Engineer: The binder covers a surface made of two stretches of the target, one a strand with the loop leading into it, the other a helix end and the loop after it, plus a nearby aspartate. The target is a nuclease homologue from Alphaproteobacteria, possibly just one domain, and the binder is an 81-residue minibinder.

Target sequence: MLTAAIIVCASLYAIDGDTAKCDGTNLRMLGDGTPYVDGVDTPESGKRAKCPYERQLAEKATRRFAELLRDPNLTIEDSGERGPFNRPLVRFRLGDGRTAGAILLSEDLARVWHRGRHIDWCR

Starting binder: MLIDKFRKGNAEFYLYKLNNGFYRLGFDFKGRYYRGDPIPRSEFSSIEELKRIASKYALERLKEIGFDDEELFSILRSVIQ

A model of the two together, with the target as the first chain:
């Protein structure tokens, strides 16, 4: 049985709370590791935020994701699926076995997302 | 496990031993974090050699992906020497 492919990056940094850039390619975070069932979404930053609270939470989520990406044992598991902008859908797995998505969810910096996106961070 | 931390120019470098026994170089430069590919223990005979090899691989990879920052390249070359 083959496991998910591992992506290798020389440059890896958080763009926002659920997207990282790997060697020029945007990688979109999957949820708790269950393929294609649930994703995660984090608040929008900057001008796309619908309220100050969303913007503030977005900054926290981005900083936290950036911290998690620094785990030297972190691996990037490619699901083989692509998102709407042809972005690889991946899991960021830490050395202790947790995914970044699961951690952000547990810290209330992300919410479970389904297609159709109806998350209102301001309420 | 962090096994060494050093600064060169405007970059801060971190050398790690990974859970699987491989080694990895990470570094911060101008607000971005970079990380190299894992390097097996068999490719080097000292930590100083590991720093040089890892920095060489990082420089090669960054050029491959089209990164074009001569300040960073100069810093990496100084570690390679």
């Amino acid at each position: 049985m083959l496991t998910a492919a591992i992506i290798v990056c020389a440059s890896l940094y958080a763009i926002d709370g659920d997207t990282a850039k790997c060697d020029g390619t945007n990688l979109r975070m999957l949820g708790d590791g269950t393929p294609y069932v649930d994703g995660v979404d984090t608040p929008e930053s900057g001008k796309r935020a619908k309220c100050p609270y969303e913007r503030q939470l977005a900054e926290k989520a981005t900083r936290r994701f950036a911290e998690l990406l620094r785990d030297p044992n972190l691996t990037i598991e490619d699901s083989g699926e692509r998102g709407p902008f042809n972005r690889p859908l991946v899991r960021f797995r830490l050395g202790d076995g947790r995914t970044a998505g699961a951690i952000l969810l547990s810290e209330d910096l992300a919410r479970v997302w389904h297609r159709g996106r109806h998350i209102d961070w301001c309420r | 496990m962090l096994i060494d931390k050093f600064r060169k120019g405007n970059a801060e470098f971190y050398l790690y031993k990974l859970n699987n026994g491989f080694y990895r170089l990470g570094f911060d430069f101008k607000g971005r974090y970079y990380r190299g590919d894992p390097i097996p223990r068999s490719e080097f005979s000292s930590i100083e050699e590991l720093k040089r090899i890892a920095s060489k691989y990082a420089l090669e990879r960054l050029k491959e992906i089209g990164f074009d920052d001569e300040e960073l390249f100069s810093i990496l070359r100084s570690v390679i020497q």

Analyst: All the structures and outcomes here are computed predictions, with nothing measured. Residues are the binder's unless we call them the target's.

Engineer: The first candidate pairs R24F with Y33D. On strand 3, R24 hydrogen-bonds to the backbone of target P72, and on strand 4, Y33 rests against target R70.

Analyst: It is predicted to bind worse, with no reliable placement on the target. Phenylalanine cannot donate that hydrogen bond and aspartate lacks the ring's broad face, so either could be responsible.

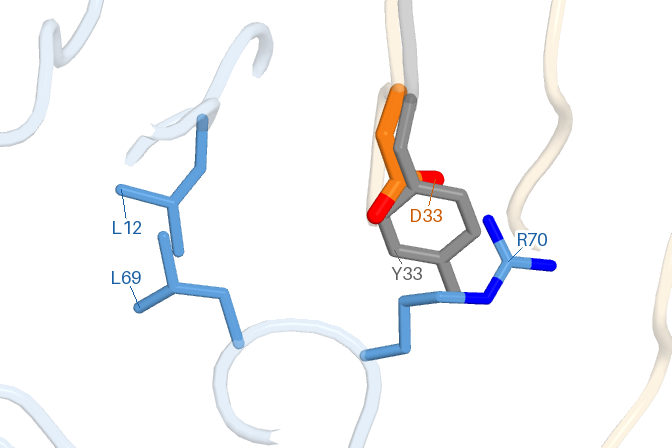
Y33D, overlaid on the earlier pose near target L12, L69 and R70, with the old side chain gray, the new one orange and target residues blue. The close-ups each come from a single predicted structure, whose polar contacts are dashed; the text goes by what most predictions agree on, which may be fewer bonds.

Engineer: What about Y14H with N19P? Y14, on strand 2, grazes target R70. N19, in a loop, lies against target N73 and makes a backbone hydrogen bond to it.

Analyst: Computed binding goes down, and the pose is uncertain. Proline restricts the backbone and has no amide hydrogen, which may upset the loop, though the histidine could also contribute.

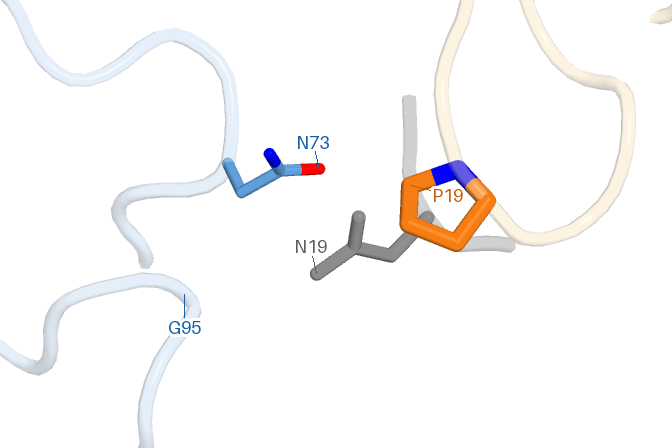
N19P, overlaid on the earlier pose beside target N73 and G95.

Engineer: And R7K, on strand 1, where the arginine has no lasting target contact?

Analyst: Predicted binding is essentially unchanged, though without a dependable pose. Keeping the charge at a position off the interface plausibly matters little. The starting design remains the running best.

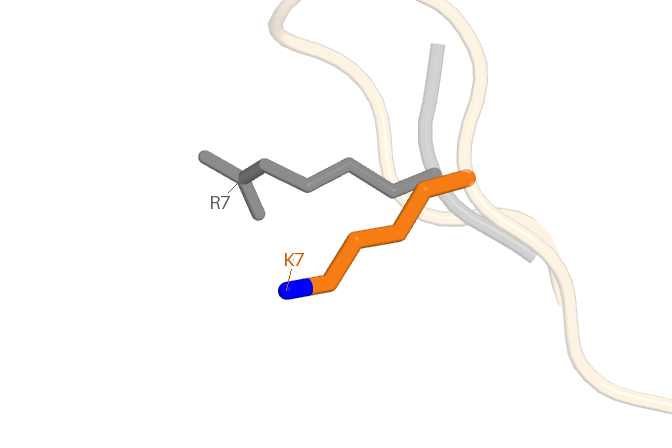
R7K, with no target residue near enough to show.

Engineer: Y16, on strand 2, packs against target P72. How does Y16K fare?

Analyst: The modelled interface deteriorates, and no clear pose emerges. Aromatic rings pack well against proline, and a flexible, charged lysine is probably a poor substitute.

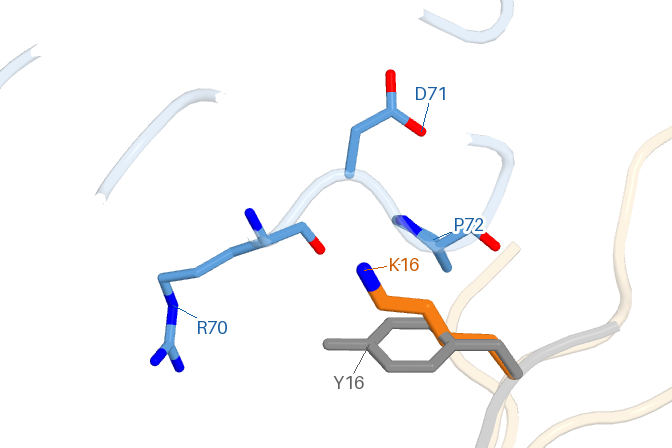
Y16K, overlaid on the earlier pose near target R70, D71 and P72.

Engineer: R32V alters strand 4, where the arginine both leans on and hydrogen-bonds to target Y13.

Analyst: Predicted affinity decreases, and the placement is doubtful. Valine likely lacks the reach to lie along that ring, and its side chain cannot hydrogen-bond.

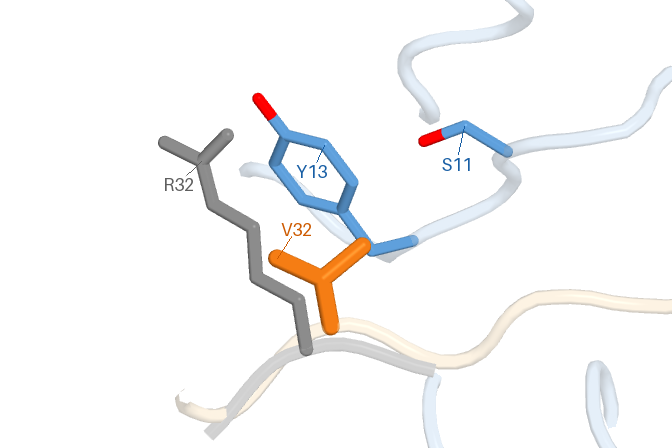
R32V beside target S11 and Y13.

Engineer: On helix 1, R61 touches target A10 and forms a salt bridge with target D23. What does R61F do?

Analyst: Predicted binding is reduced, with no trustworthy pose. Phenylalanine offers a greasy surface but no charge, so losing the salt bridge is a likely cost.

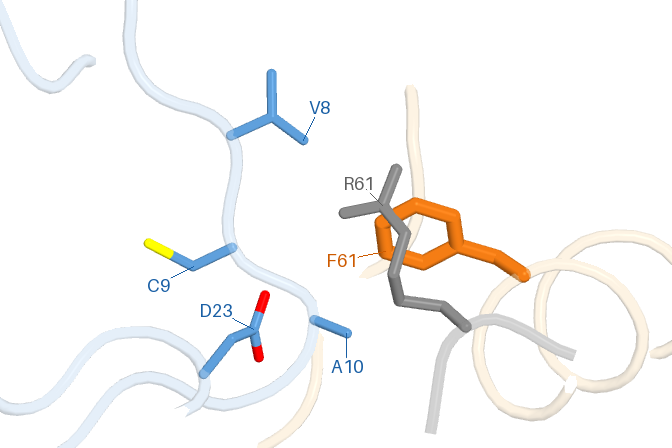
R61F near target V8, A10 and D23.

Engineer: Take N19D with D37G. N19 is the loop contact with target N73, and D37, in the loop after strand 4, only brushes target V8.

Analyst: This candidate is predicted to bind worse and finds no settled position. One change adds a negative charge at the interface and the other may loosen a loop, but their effects cannot be separated.

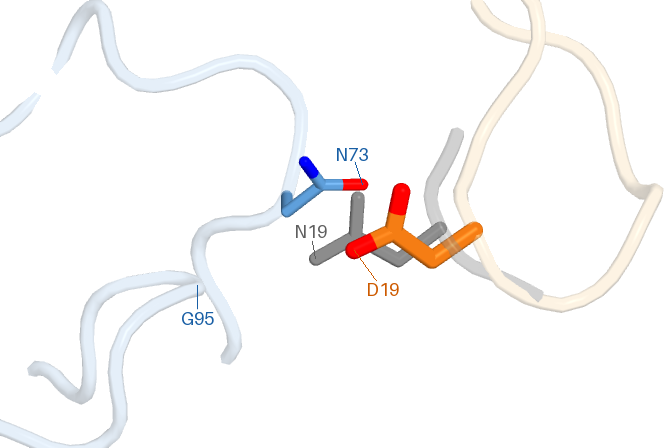
N19D beside target N73 and G95.

Engineer: Suppose Y14D accompanies R32V, replacing the light touch on target R70 and the contact with target Y13.

Analyst: Computed binding falls, and the pose is unresolved. R32V is unfavorable alone, so this tells us little about aspartate at 14.

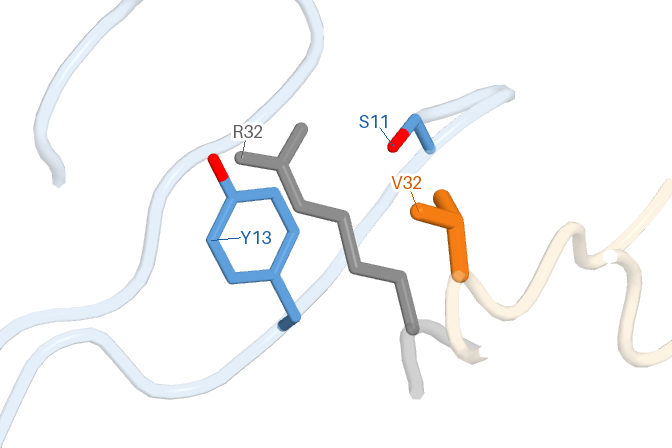
R32V with target S11 and Y13.

Engineer: How about D28E with R32E? D28, on strand 3, forms a salt bridge with target R70, while R32 meets target Y13.

Analyst: The modelled interface deteriorates, leaving no credible pose. Glutamate at 28 keeps the charge but may overshoot its partner, and at 32 it reverses the charge. Either might explain it.

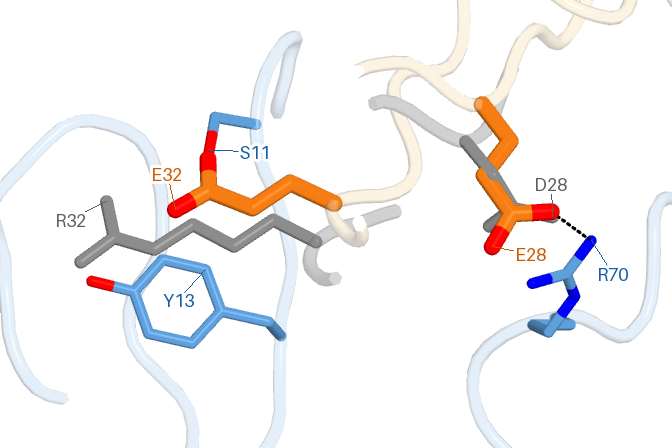
R32E and D28E near target S11, Y13 and R70.

Engineer: R35, on strand 4, hydrogen-bonds backbone to backbone with target A10. It also packs on target L74 and bonds to that residue's backbone. What happens with R35V?

Analyst: Predicted affinity decreases, and the binder cannot be placed with confidence. Valine suits a strand, but presumably cannot replace a long side chain whose tip donates hydrogen bonds.

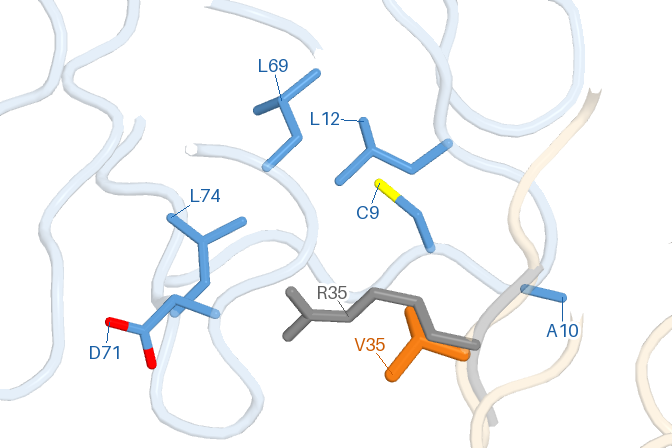
R35V among target A10, L12, D71 and L74.

Engineer: Y16N and R61Y come together, changing the ring on target P72 and the arginine at target A10 and D23.

Analyst: Predicted binding is reduced, with the pose in doubt. The likely losses are ring packing and the salt bridge, consistent with the earlier changes at each position.

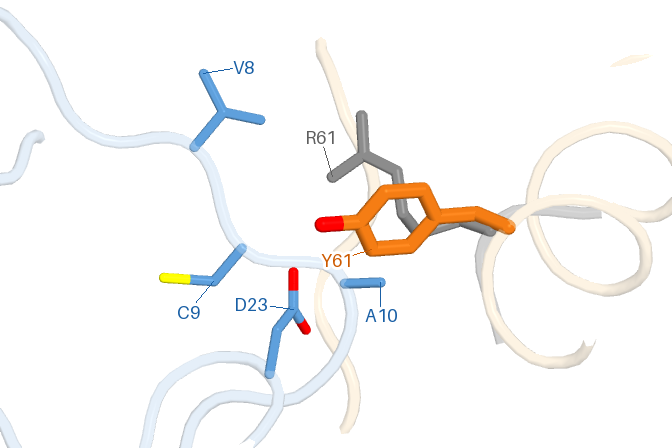
R61Y, overlaid on the earlier pose near target V8, A10 and D23.

Engineer: And Y16G alone, at that same contact with target P72?

Analyst: It is predicted to bind worse, without a convincing pose. Glycine leaves nothing to cover the proline and may weaken the strand. The running best is still the starting design.

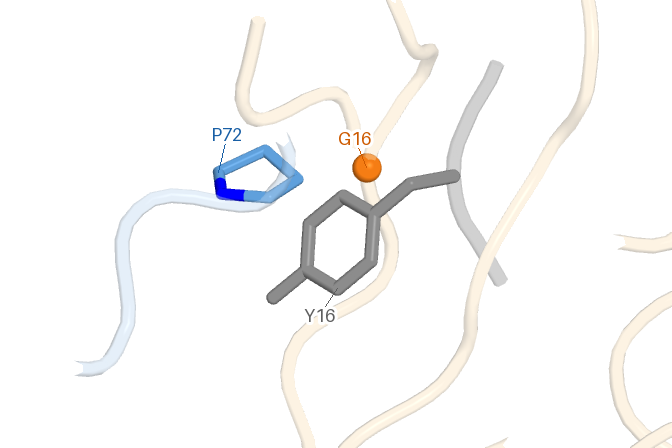
Y16G opposite target P72.

Engineer: Consider G36M with D37K, in the loop after strand 4. G36 has no persistent contact, and D37 skims target V8.

Analyst: Computed binding goes up sharply, and this becomes the running best. M36 now packs on target A10, while K37 still only skims target V8. Methionine plausibly adds hydrophobic contact where glycine offered none, but the charge reversal may help too, so the credit belongs to the pair.

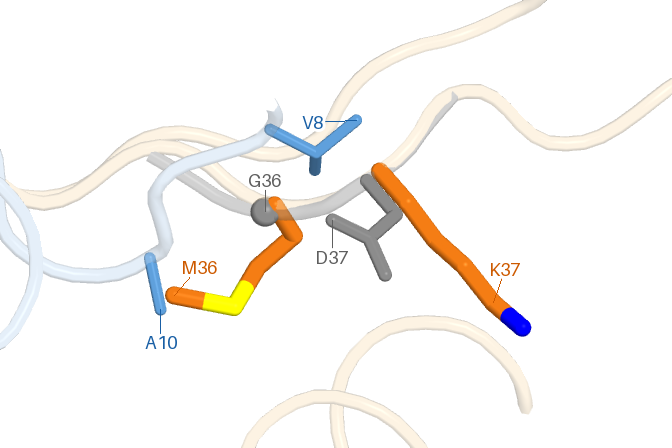
G36M and D37K beside target V8 and A10.

Engineer: On that background, what about D28N with R35E? D28 pairs with target R70. R35 now packs on target L12 and L74 and bonds to the backbones of target A10, D71 and L74.

Analyst: Predicted affinity decreases steeply, and there is no reliable pose. Asparagine gives up the salt bridge, and glutamate cannot donate hydrogen bonds to backbone carbonyls. Both could contribute.

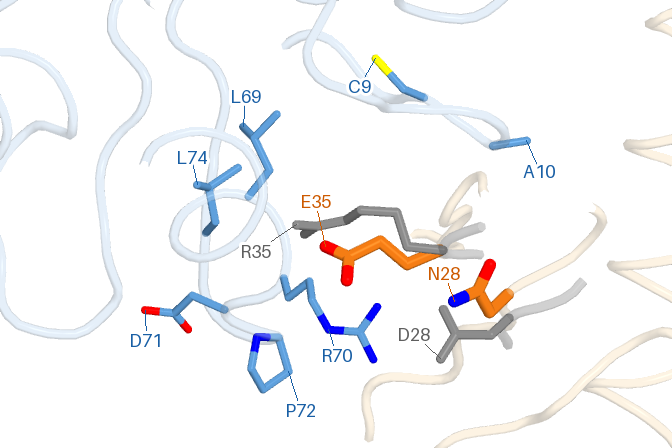
R35E and D28N, overlaid on the earlier pose near target A10, R70, D71 and L74.

Engineer: F67I changes a loop residue that makes no regular contact with the target.

Analyst: The modelled interface improves, and the change joins the running best. I67 makes no regular contact either, and R35 loses its packing on target L12, so the contacts do not explain the gain.

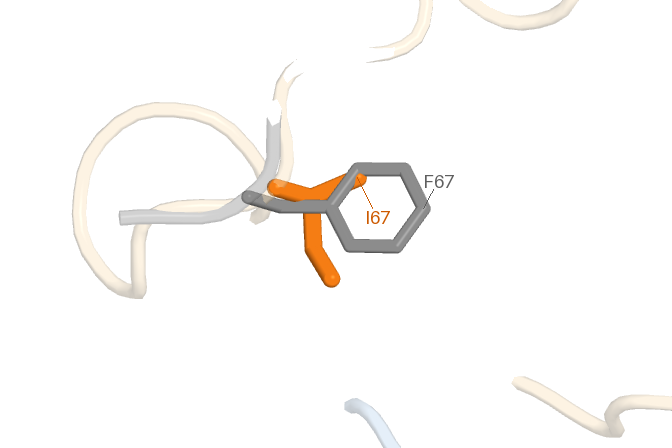
F67I, with no target residue close enough to draw.

Engineer: What does R32E do by itself, given the arginine's packing and hydrogen bond with target Y13?

Analyst: Computed binding goes down. E32 loses target Y13 and merely grazes target S11. As with valine, the likely problem is that it cannot match arginine's long, positively charged side chain against the ring.

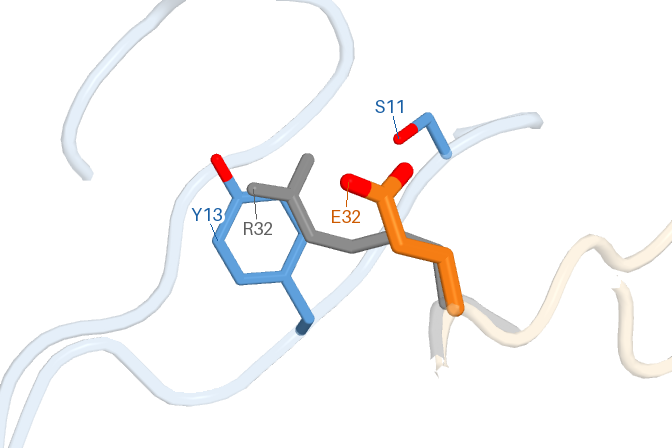
R32E near target S11 and Y13.

Engineer: Then there is G26A on strand 3 with Y57R on helix 1. Neither original residue holds a steady contact with the target.

Analyst: This candidate is predicted to bind better and becomes the running best. Neither new residue gains a steady contact, but Y33 adds a hydrogen bond to the backbone of target R70, and K37 now packs on target V8. The effect may be indirect, perhaps through alanine steadying the sheet, though neither change is isolated.

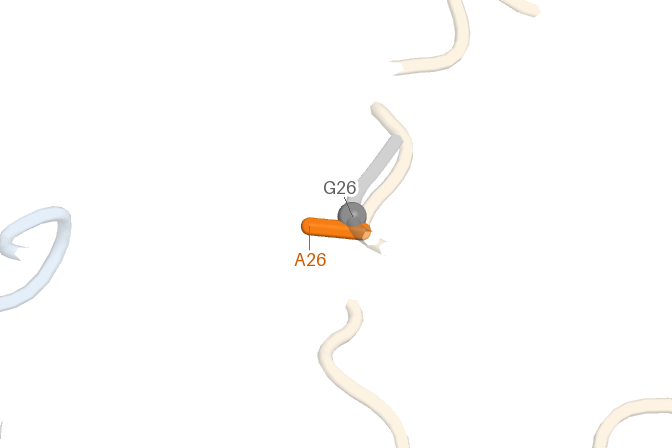
G26A, with no target residue within drawing range.

Engineer: How do Y33V and R35Y fare? Y33 pairs backbones with target L12, and packs on target R70 while bonding to its backbone. R35 packs on target L12 and L74 and bonds to the backbones of target A10 and L74.

Analyst: Predicted binding is greatly reduced, and no firm pose emerges. Valine drops the ring and hydroxyl, while a rigid tyrosine probably cannot follow arginine's path. How the loss divides between them is unknown.

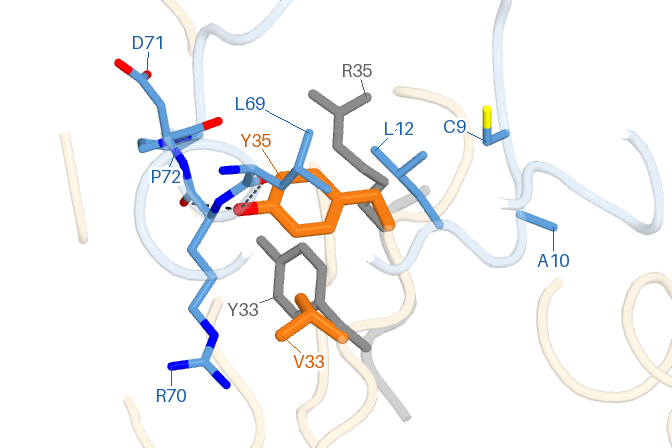
R35Y and Y33V, overlaid on the earlier pose near target A10, L12, R70 and D71.

Engineer: Which design is best overall?

Analyst: The one carrying G26A, G36M, D37K, Y57R and F67I. It is predicted to bind far better than the start, with a confidently modelled interface.

Final binder: MLIDKFRKGNAEFYLYKLNNGFYRLAFDFKGRYYRMKPIPRSEFSSIEELKRIASKRALERLKEIGIDDEELFSILRSVIQ

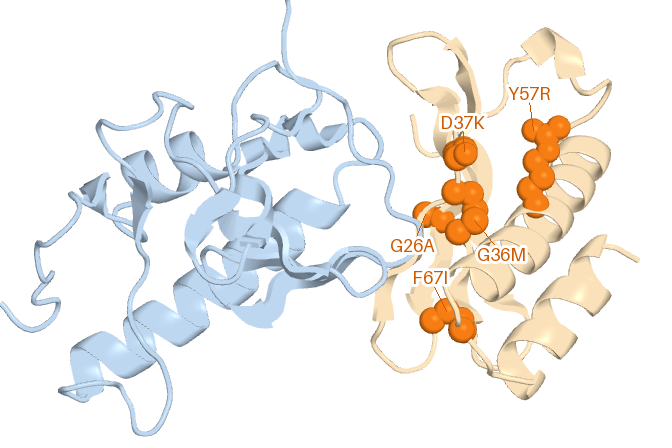
The final complex, with the target pale blue, the binder pale orange and side chains that differ from the start as orange spheres.

Engineer: So what does this target want from a binder?

Analyst: The predictions favor a strand whose backbone pairs with target A10 and L12, with arginine at 32 against target Y13 and arginine at 35 reaching target L74. They also favor an aromatic ring at 16 on target P72 and a positive charge at 61 for target D23. Single changes support all four of those side chains.

Tyrosine at 33 and aspartate at 28 engage target R70, R24 bonds to target P72, and N19 meets target N73, though these are only changed in pairs. The favored additions are methionine at 36 with lysine at 37, covering target A10 and V8, and, off the interface, I67 and the A26 and R57 pair.

The predictions argue against short or acidic replacements at 32 and 35, removing the ring at 16, and trading the charge at 61 for an aromatic ring.